Substitutions in a minibinder against DinB

The site on the damage-inducible protein DinB from the FCB group posed a problem of mixed chemistry. Its helices and neighboring loops set acidic side chains close to arginines, with small patches of alanine and leucine in between. A binder had to cover those patches while accommodating charges of both signs.

Target sequence: MTLADRYRRWFEFEQDAHARVLASLDTVSLKNRDEQAFLESVELYAHMMSARLFWLYRFGVTELGPKGLFPTGVSLEELEDVAADTHATWADYLDRLDQAELDRIFEYKSEEGEVYSNSVEDILTQLFHHSAYHRGQIASRLKSLGGTPEPTDFVFWARTQVG

The starting design, an 87-residue minibinder: GPLKSPDFWKYMLKITQQIRKALLEPEKQEIIKKKAAMTEEEFTVDDIKIVIKLVLPGIDENVLNQVAKIAKKKGFLESLKKLYAEV

Folding the sequences together gives this model.
């Protein structure tokens, strides 16, 4: 298994994790969906998608980036479409991923004008950690609203039932 | 082929959204009420299939069978009771 195969595998896990989170949002009763914690959960989900699309834009894979890193006013129905589009775009890039691409260093400018550089490998690692961080924030909020968030532990996805 | 986990969750999201819509229709609400009133011992995979077909009548039978079996293991009755309680 190559290092590129590991990132393809991690992306496969996150497709499952993101689908679980989306279903988890729907476990919050309709009467609680105007609460700030619910609105923030939707925005954090949208942010996870926007962050992934933003890095594809920075990588030069797409000509246009997301409209914003912190979208607001996105419906639950729209999140499903956003997730599907994000997955499709990332699947195309990851299918061609190899060690040379993982080793590629690119420079970028922060919103404050500072210049940074990172390997593609470090950015893919960051996206994995970044999404886990936000899934935790979402799960906590959904629980406070009487929802039933699905676990998104990597080991639960990766394990094989024996017998 | 076997249903992959992300597809199961996409179906579950669709199903629960359609159950909420079905609960606005008296005839469908009554059917869901009867299923939600069952005990875990009474509630079977076939009962789940009835609910899913009620709200997604065009669903592929192979997909239906797989979704229903997994949903049973995931505690679909508890979810159904919670959805009905919003009525």
């Amino acid at each position: 298994m190559t290092l590129a195969d590991r990132y393809r595998r991690w992306f496969e896990f996150e497709q499952d994790a993101h689908a679980r989170v989306l279903a988890s949002l729907d476990t919050v009763s309709l009467k609680n969906r105007d609460e700030q914690a619910f609105l923030e959960s939707v925005e954090l989900y949208a942010h996870m998608m926007s962050a992934r699309l933003f890095w594809l834009y920075r990588f030069g894979v797409t000509e246009l980036g997301p409209k914003g890193l912190f979208p607001t006013g996105v419906s639950l129905e729209e999140l499903e479409d956003v997730a599907a589009d994000t997955h499709a775009t990332w699947a195309d890039y990851l299918d061609r991923l190899d060690q040379a691409e993982l080793d590629r260093i690119f420079e970028y400018k922060s919103e404050e004008g500072e210049v940074y550089s990172n390997s593609v490998e470090d950015i893919l690692t960051q996206l994995f950690h970044h999404s886990a961080y936000h899934r935790g924030q979402i799960a906590s909020r959904l629980k406070s609203l009487g929802g039933t968030p699905e676990p998104t532990d990597f080991v639960f996805w990766a394990r094989t039932q024996v017998g | 082929g076997p249903l992959k986990s992300p597809d199961f969750w996409k179906y579950m999201l669709k199903i629960t959204q359609q159950i909420r819509k079905a609960l606005l229709e008296p005839e469908k609400q009554e059917i869901i009420k009867k299923k939600a009133a069952m005990t875990e011992e009474e509630f079977t995979v076939d009962d789940i299939k009835i609910v899913i077909k009620l709200v997604l009548p065009g669903i592929d039978e192979n997909v239906l069978n797989q979704v229903a079996k997994i949903a049973k293991k995931k505690g679909f009755l508890e979810s159904l009771k919670k959805l009905y309680a919003e009525v």

The starting design lay against the target mainly through its first helix. All structures and outcomes here were computed rather than measured, each effect coming from a comparison of predicted interfaces. Every candidate was built on the best design so far, called the reference, and substitutions always refer to the binder.

1. Computationally, the candidate carrying R20Y and K74E bound less well than the reference. Binder Arg20, in helix 1, had made a salt bridge to target Asp26, hydrogen-bonded to its backbone and rested against Leu30, despite the nearby positive charge of target Arg33. Binder Lys74, in helix 4, had been near another positive charge, the target's own Arg20. Glutamate might have eased that repulsion, but tyrosine could not supply the salt bridge. The candidate had no reliable placement on the target, and the two effects could not be separated. Neither substitution was kept.

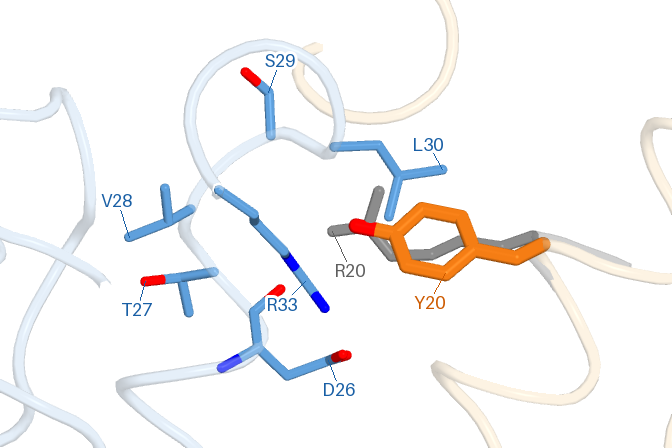
R20Y, laid onto the earlier design's pose near target Asp26, Leu30 and Arg33, with the old side chain gray, the new one orange and target residues blue. Throughout, dashed lines are the polar contacts of just the one model drawn; the discussion ignores those that don't recur across predictions.

2. The next candidate paired T16R with E86D, and the predicted verdict was strongly stabilizing for binding. Binder Thr16 had hydrogen-bonded to target Asp26. Arginine formed a salt bridge with that residue, bonded to its backbone and lay against Thr27. In helix 5, binder Glu86 had simply touched target Ser29, whereas the shorter aspartate hydrogen-bonded to Ser29 and the Leu30 backbone while packing against both. Binder Leu13 also gained contact with target Glu80. Either substitution could have driven the gain, and both entered the reference.

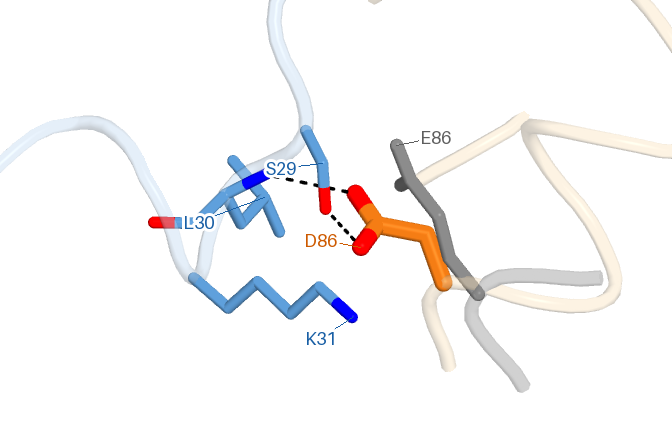
E86D beside target Ser29, Leu30 and Lys31.

3. R20Y alone yielded a binder predicted to grip the target far less firmly than the reference. With the arginine's salt bridge and backbone hydrogen bond to target Asp26 gone, no dependable binding arrangement emerged. The likely lesson was that pairing with Asp26 was worth more than relief from the repulsion of target Arg33. Arginine stayed.

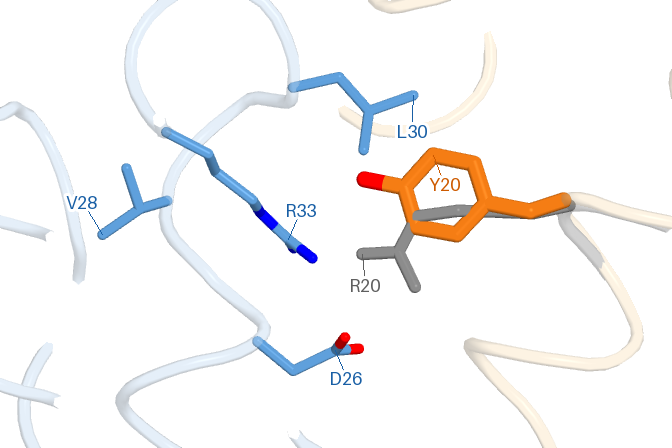
R20Y with target Asp26, Val28, Leu30 and Arg33.

4. For this binder, R20Y combined with K74A was predicted to hinder binding severely. In the current reference, binder Lys74 formed a salt bridge with target Glu150 as well as sitting near target Arg20. Alanine removed both the attraction and the repulsion, while tyrosine again removed the charge facing target Asp26. The pose was uncertain and the candidate was dropped. Since R20Y had done comparable damage alone, little could be learned about the alanine.

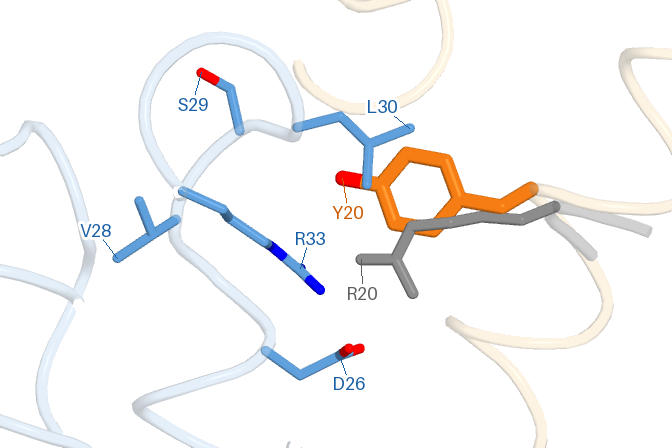
R20Y near target Asp26, Ser29, Leu30 and Arg33.

5. Introduced into this binder, P6L was a predicted improvement for binding. Binder Pro6, near the start of helix 1, had packed against target Gln15 and Asp16. Leucine kept both contacts and added a hydrogen bond from its backbone to Asp16. Proline has no amide hydrogen to donate, so the benefit plausibly came from giving the target's carboxylate a backbone NH to pair with. Leu6 was carried forward.

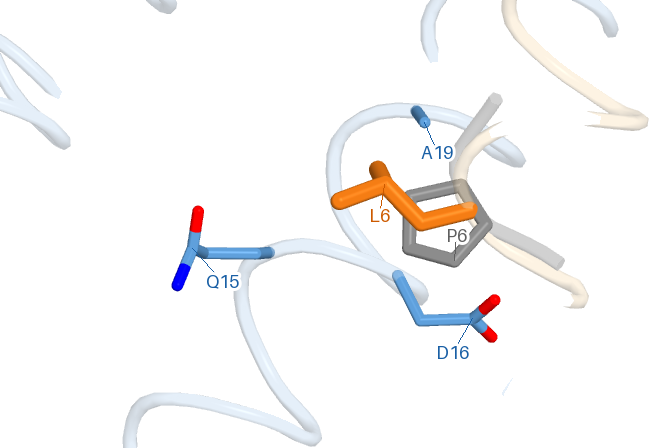
P6L against target Gln15, Asp16 and Ala19.

6. Swapped into the reference, L6R and L13V sharply impaired modelled binding. Binder Arg6 retained the leucine's contacts and added a hydrogen bond to target Gln15. Further along helix 1, binder Leu13 had touched target Leu22, Asp26 and Glu80, but the shorter valine touched only Ala23 and Asp26. That lost reach was a plausible cause, although a cost from the new arginine could not be excluded. Both were discarded.

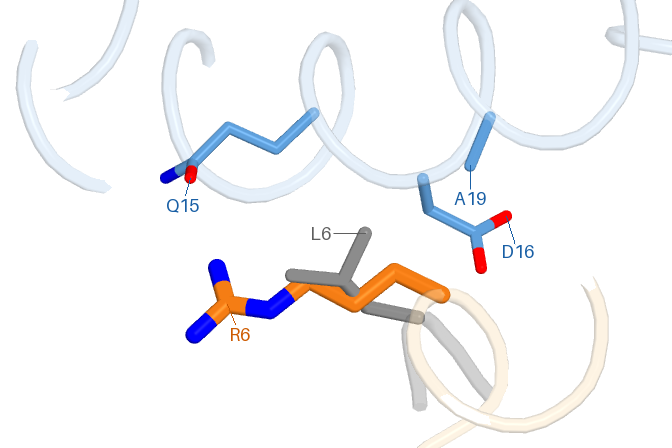
L6R with target Gln15, Asp16 and Ala19.

7. The candidate with R20Q and D86N was computed to bind much more weakly than the reference. Each substitution replaced a charged group with a neutral amide. Binder Gln20 could not form the arginine's salt bridge to target Asp26, and Asn86 would probably accept hydrogen bonds less strongly than the aspartate that had engaged target Ser29 and Leu30. No trustworthy pose was available to show which mattered more, and the reference stood.

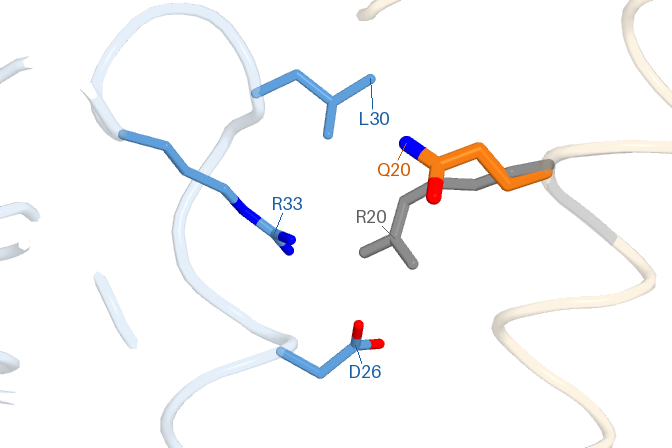
R20Q, laid onto the earlier design's pose, with target Asp26, Leu30 and Arg33.

8. For L13Q with R16H, the computed verdict was heavily destabilizing. Glutamine put a polar group where binder Leu13 had packed against target Leu22, Asp26 and Glu80. Histidine, shorter than arginine and mostly uncharged, was an unlikely stand-in for binder Arg16 in its salt bridge to target Asp26. These remained chemical inferences because the candidate could not be placed with confidence. Neither was retained.

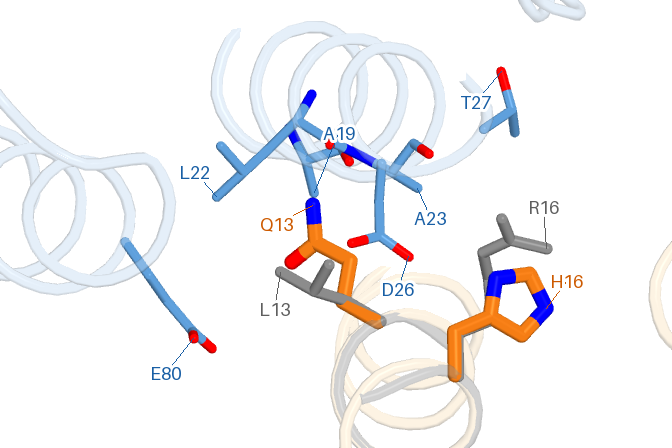
L13Q and R16H, laid onto the earlier design's pose, near target Leu22, Asp26, Thr27 and Glu80.

9. S5A and R20K gave a binder expected to hold the target far less firmly. Binder Ser5 had hydrogen-bonded to target Asp16 and Arg20 in the reference, and alanine lacked the hydroxyl for this. Lysine preserved the charge at binder position 20 but not the broad guanidinium group that had reached both the side chain and backbone of target Asp26. With an uncertain pose and two changes, lysine itself could not be blamed. The pair was set aside.

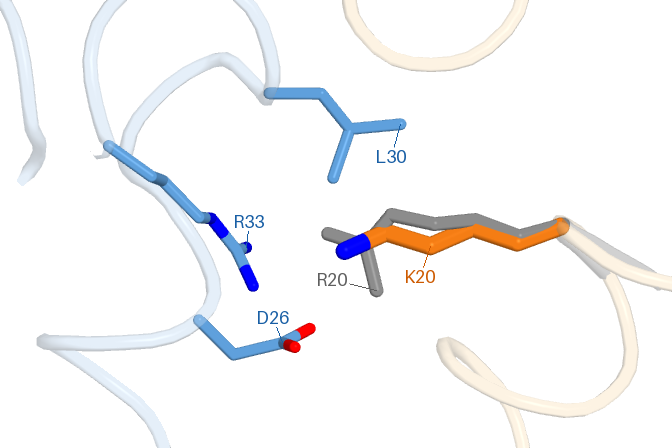
R20K, laid onto the earlier design's pose, beside target Asp26, Leu30 and Arg33.

10. For the binder now carrying Leu6, R20Y by itself was predicted to hinder binding greatly. This time the tyrosine could be located, lying against target Leu30 with none of the arginine's bonds to Asp26. A ring on a hydrophobic neighbor apparently could not repay the loss of those polar interactions, so arginine remained.

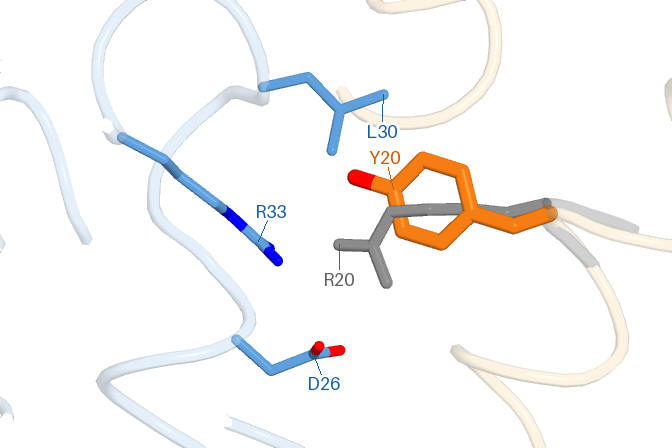
R20Y with target Asp26, Leu30 and Arg33.

11. Introduced together, L13F and K82Y were a major predicted setback. Binder Phe13 kept the leucine's contacts with target Leu22, Asp26 and Glu80 and extended to Leu76 and Glu77. In helix 5, binder Lys82 had only grazed target Gly146 and Thr148, and tyrosine made no lasting contact. The binder also shifted on the target, so the wider footprint of phenylalanine may have reflected displacement by a bulky ring rather than a better fit. Neither substitution was isolated, and neither was kept.

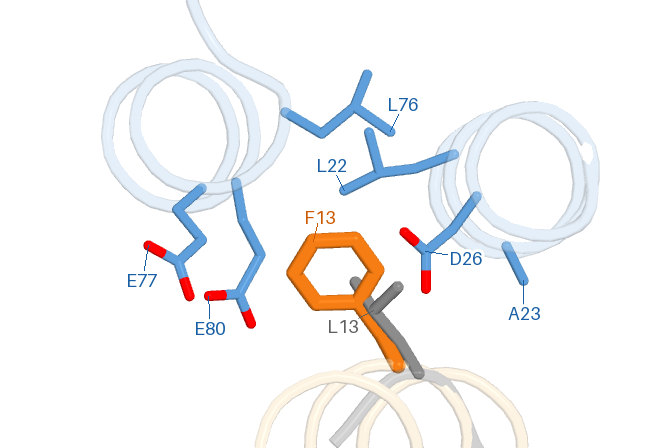
L13F among target Leu22, Asp26, Leu76, Glu77 and Glu80.

12. Swapped into the reference, A37E left predicted binding essentially unchanged. This position in binder helix 2 made no steady contact with the target as either alanine or glutamate, so the added charge presumably had nothing there to attract or repel. The reference kept Ala37.

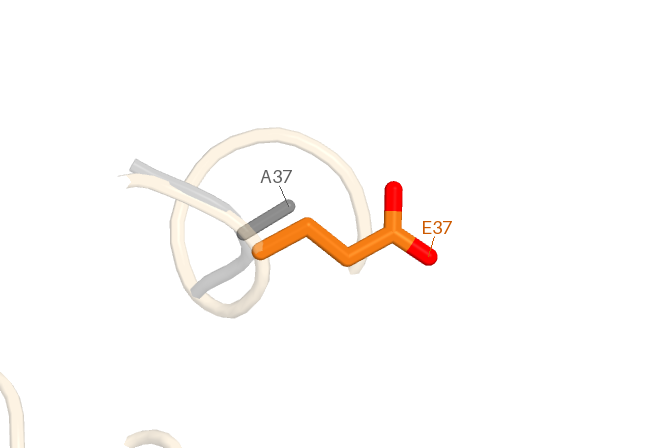
A37E, with no target residue close enough to be drawn.

13. Computationally, the candidate carrying L6V and V63I compared favorably with the reference. Binder Val6 packed against target Gln15 and Asp16 and kept the backbone hydrogen bond to Asp16, just as leucine had. Position 63, in binder helix 4, stayed off the interface with either side chain. The contacts did not explain the gain, and neither substitution could claim it alone. Both were carried forward.

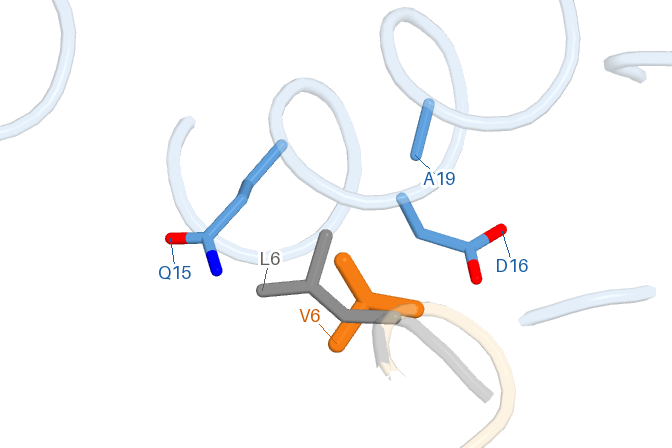
L6V against target Gln15, Asp16 and Ala19.

14. With Q17M and R20Y, the predicted verdict was strongly destabilizing. Binder Gln17, in helix 1, had only brushed target Asp26 and Glu80, while methionine settled against Leu76 and Glu77. Binder Tyr20 preserved the contact with target Leu30 but again lost the bonds to Asp26. Whatever the methionine contributed, it did not offset a substitution already seen to be costly alone. The reference was unchanged.

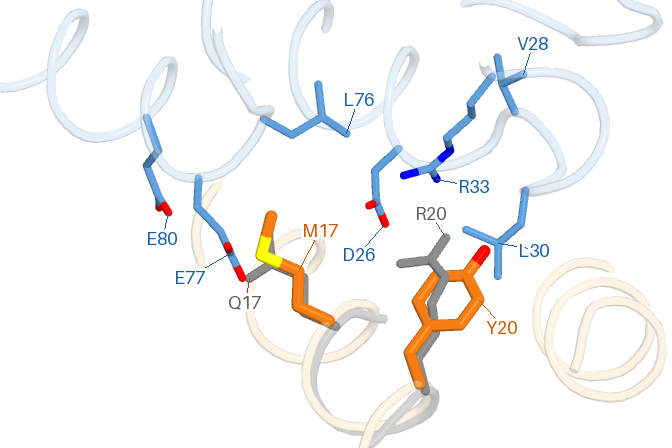
R20Y and Q17M with target Asp26, Leu30, Leu76 and Glu77.

15. L13I yielded a binder modelled to grip the target much less firmly. In this reference, binder Leu13 lay against target Asp26 and Glu80, whereas isoleucine touched Leu22 and Ala23 instead. The two side chains are equal in size and similarly hydrophobic, which pointed to shape. Isoleucine branches nearer the backbone and, like valine earlier, did not reach Glu80. Leucine was retained.

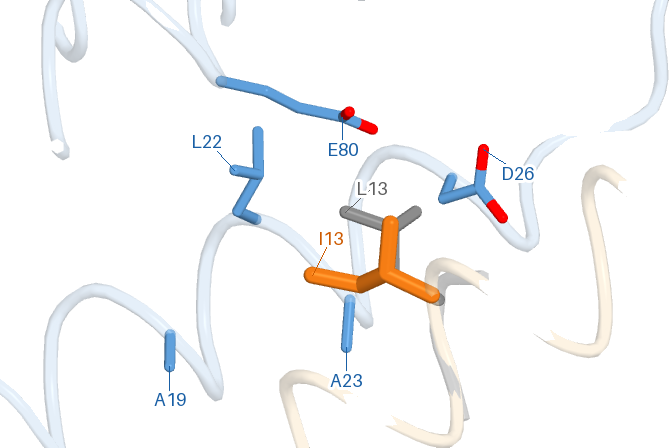
L13I near target Leu22, Ala23, Asp26 and Glu80.

16. For this binder, S5G was expected to hinder binding. Binder Ser5 had hydrogen-bonded to both target Asp16 and Arg20, while glycine made only a glancing contact with Asp16. A hydroxyl can donate to an acid and accept from an arginine, which probably suited this spot, and glycine may also have loosened the start of the helix. Serine stayed.

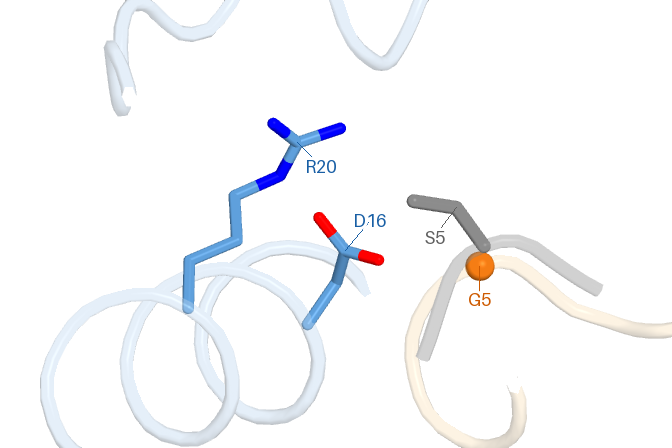
S5G beside target Asp16 and Arg20.

17. Introduced into this binder, R16N and D86H were a large computed setback. Asparagine lacked the length and charge with which binder Arg16 had engaged target Asp26 and Thr27. Histidine put a ring where the small carboxylate of binder Asp86 had bonded to target Ser29 and the Leu30 backbone. No convincing pose emerged, the loss could not be divided between them, and both were dropped.

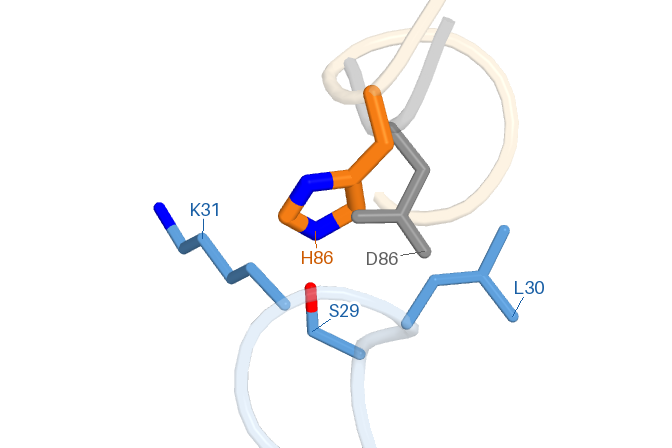
D86H, laid onto the earlier design's pose, near target Ser29, Leu30 and Lys31.

18. Swapped into the reference, V6P and K74E severely impaired predicted binding. Binder Pro6 still touched target Gln15 and Asp16 but lost the backbone hydrogen bond, reversing the earlier gain at this position. Binder Glu74 exchanged a salt bridge with target Glu150 for repulsion from it, though it escaped the like charge of target Arg20. Binder Leu13 also lost contact with target Glu80. Both substitutions plausibly contributed, and neither was kept.

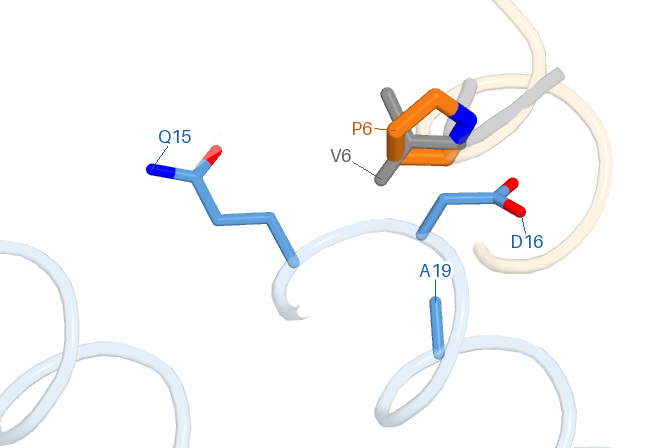
V6P with target Gln15, Asp16 and Ala19.

The best design overall was candidate 13, which differed from the start by P6V, T16R, V63I and E86D. It was predicted to bind far better than the starting design, with a confidently modelled interface.

Its sequence: GPLKSVDFWKYMLKIRQQIRKALLEPEKQEIIKKKAAMTEEEFTVDDIKIVIKLVLPGIDENILNQVAKIAKKKGFLESLKKLYADV

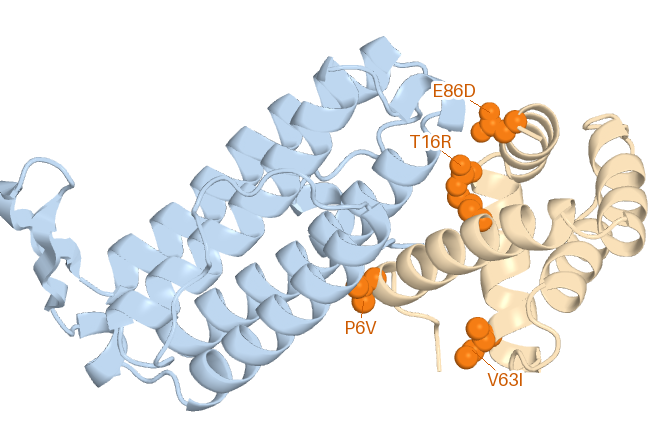
The whole final complex, with the target pale blue, the binder pale orange and the side chains that differ from the start as orange spheres.

Taken together, the predictions favored a binder whose first helix presented two arginines, at positions 16 and 20, to the side chain and backbone of target Asp26. The evidence was firmest for binder Arg20, where tyrosine alone was very costly despite removing the repulsion from target Arg33. Binder position 13 favored leucine, with even isoleucine a poor replacement. Binder Trp9 covered target Ala19, Arg20, Ala23 and Glu150 but was never varied.

At the start of that helix, the predictions favored a serine hydroxyl at binder position 5 and a residue with a free backbone NH, such as valine or leucine, at position 6, both facing target Asp16. Elsewhere, binder Asp86 suited the loop at target Ser29 and binder Lys74 paired with target Glu150, although neither was tested alone. The predictions argued against glycine at binder position 5, proline at 6, reshaping the side chain at 13, and giving up the charge pairing with target Asp26 in exchange for hydrophobic contact.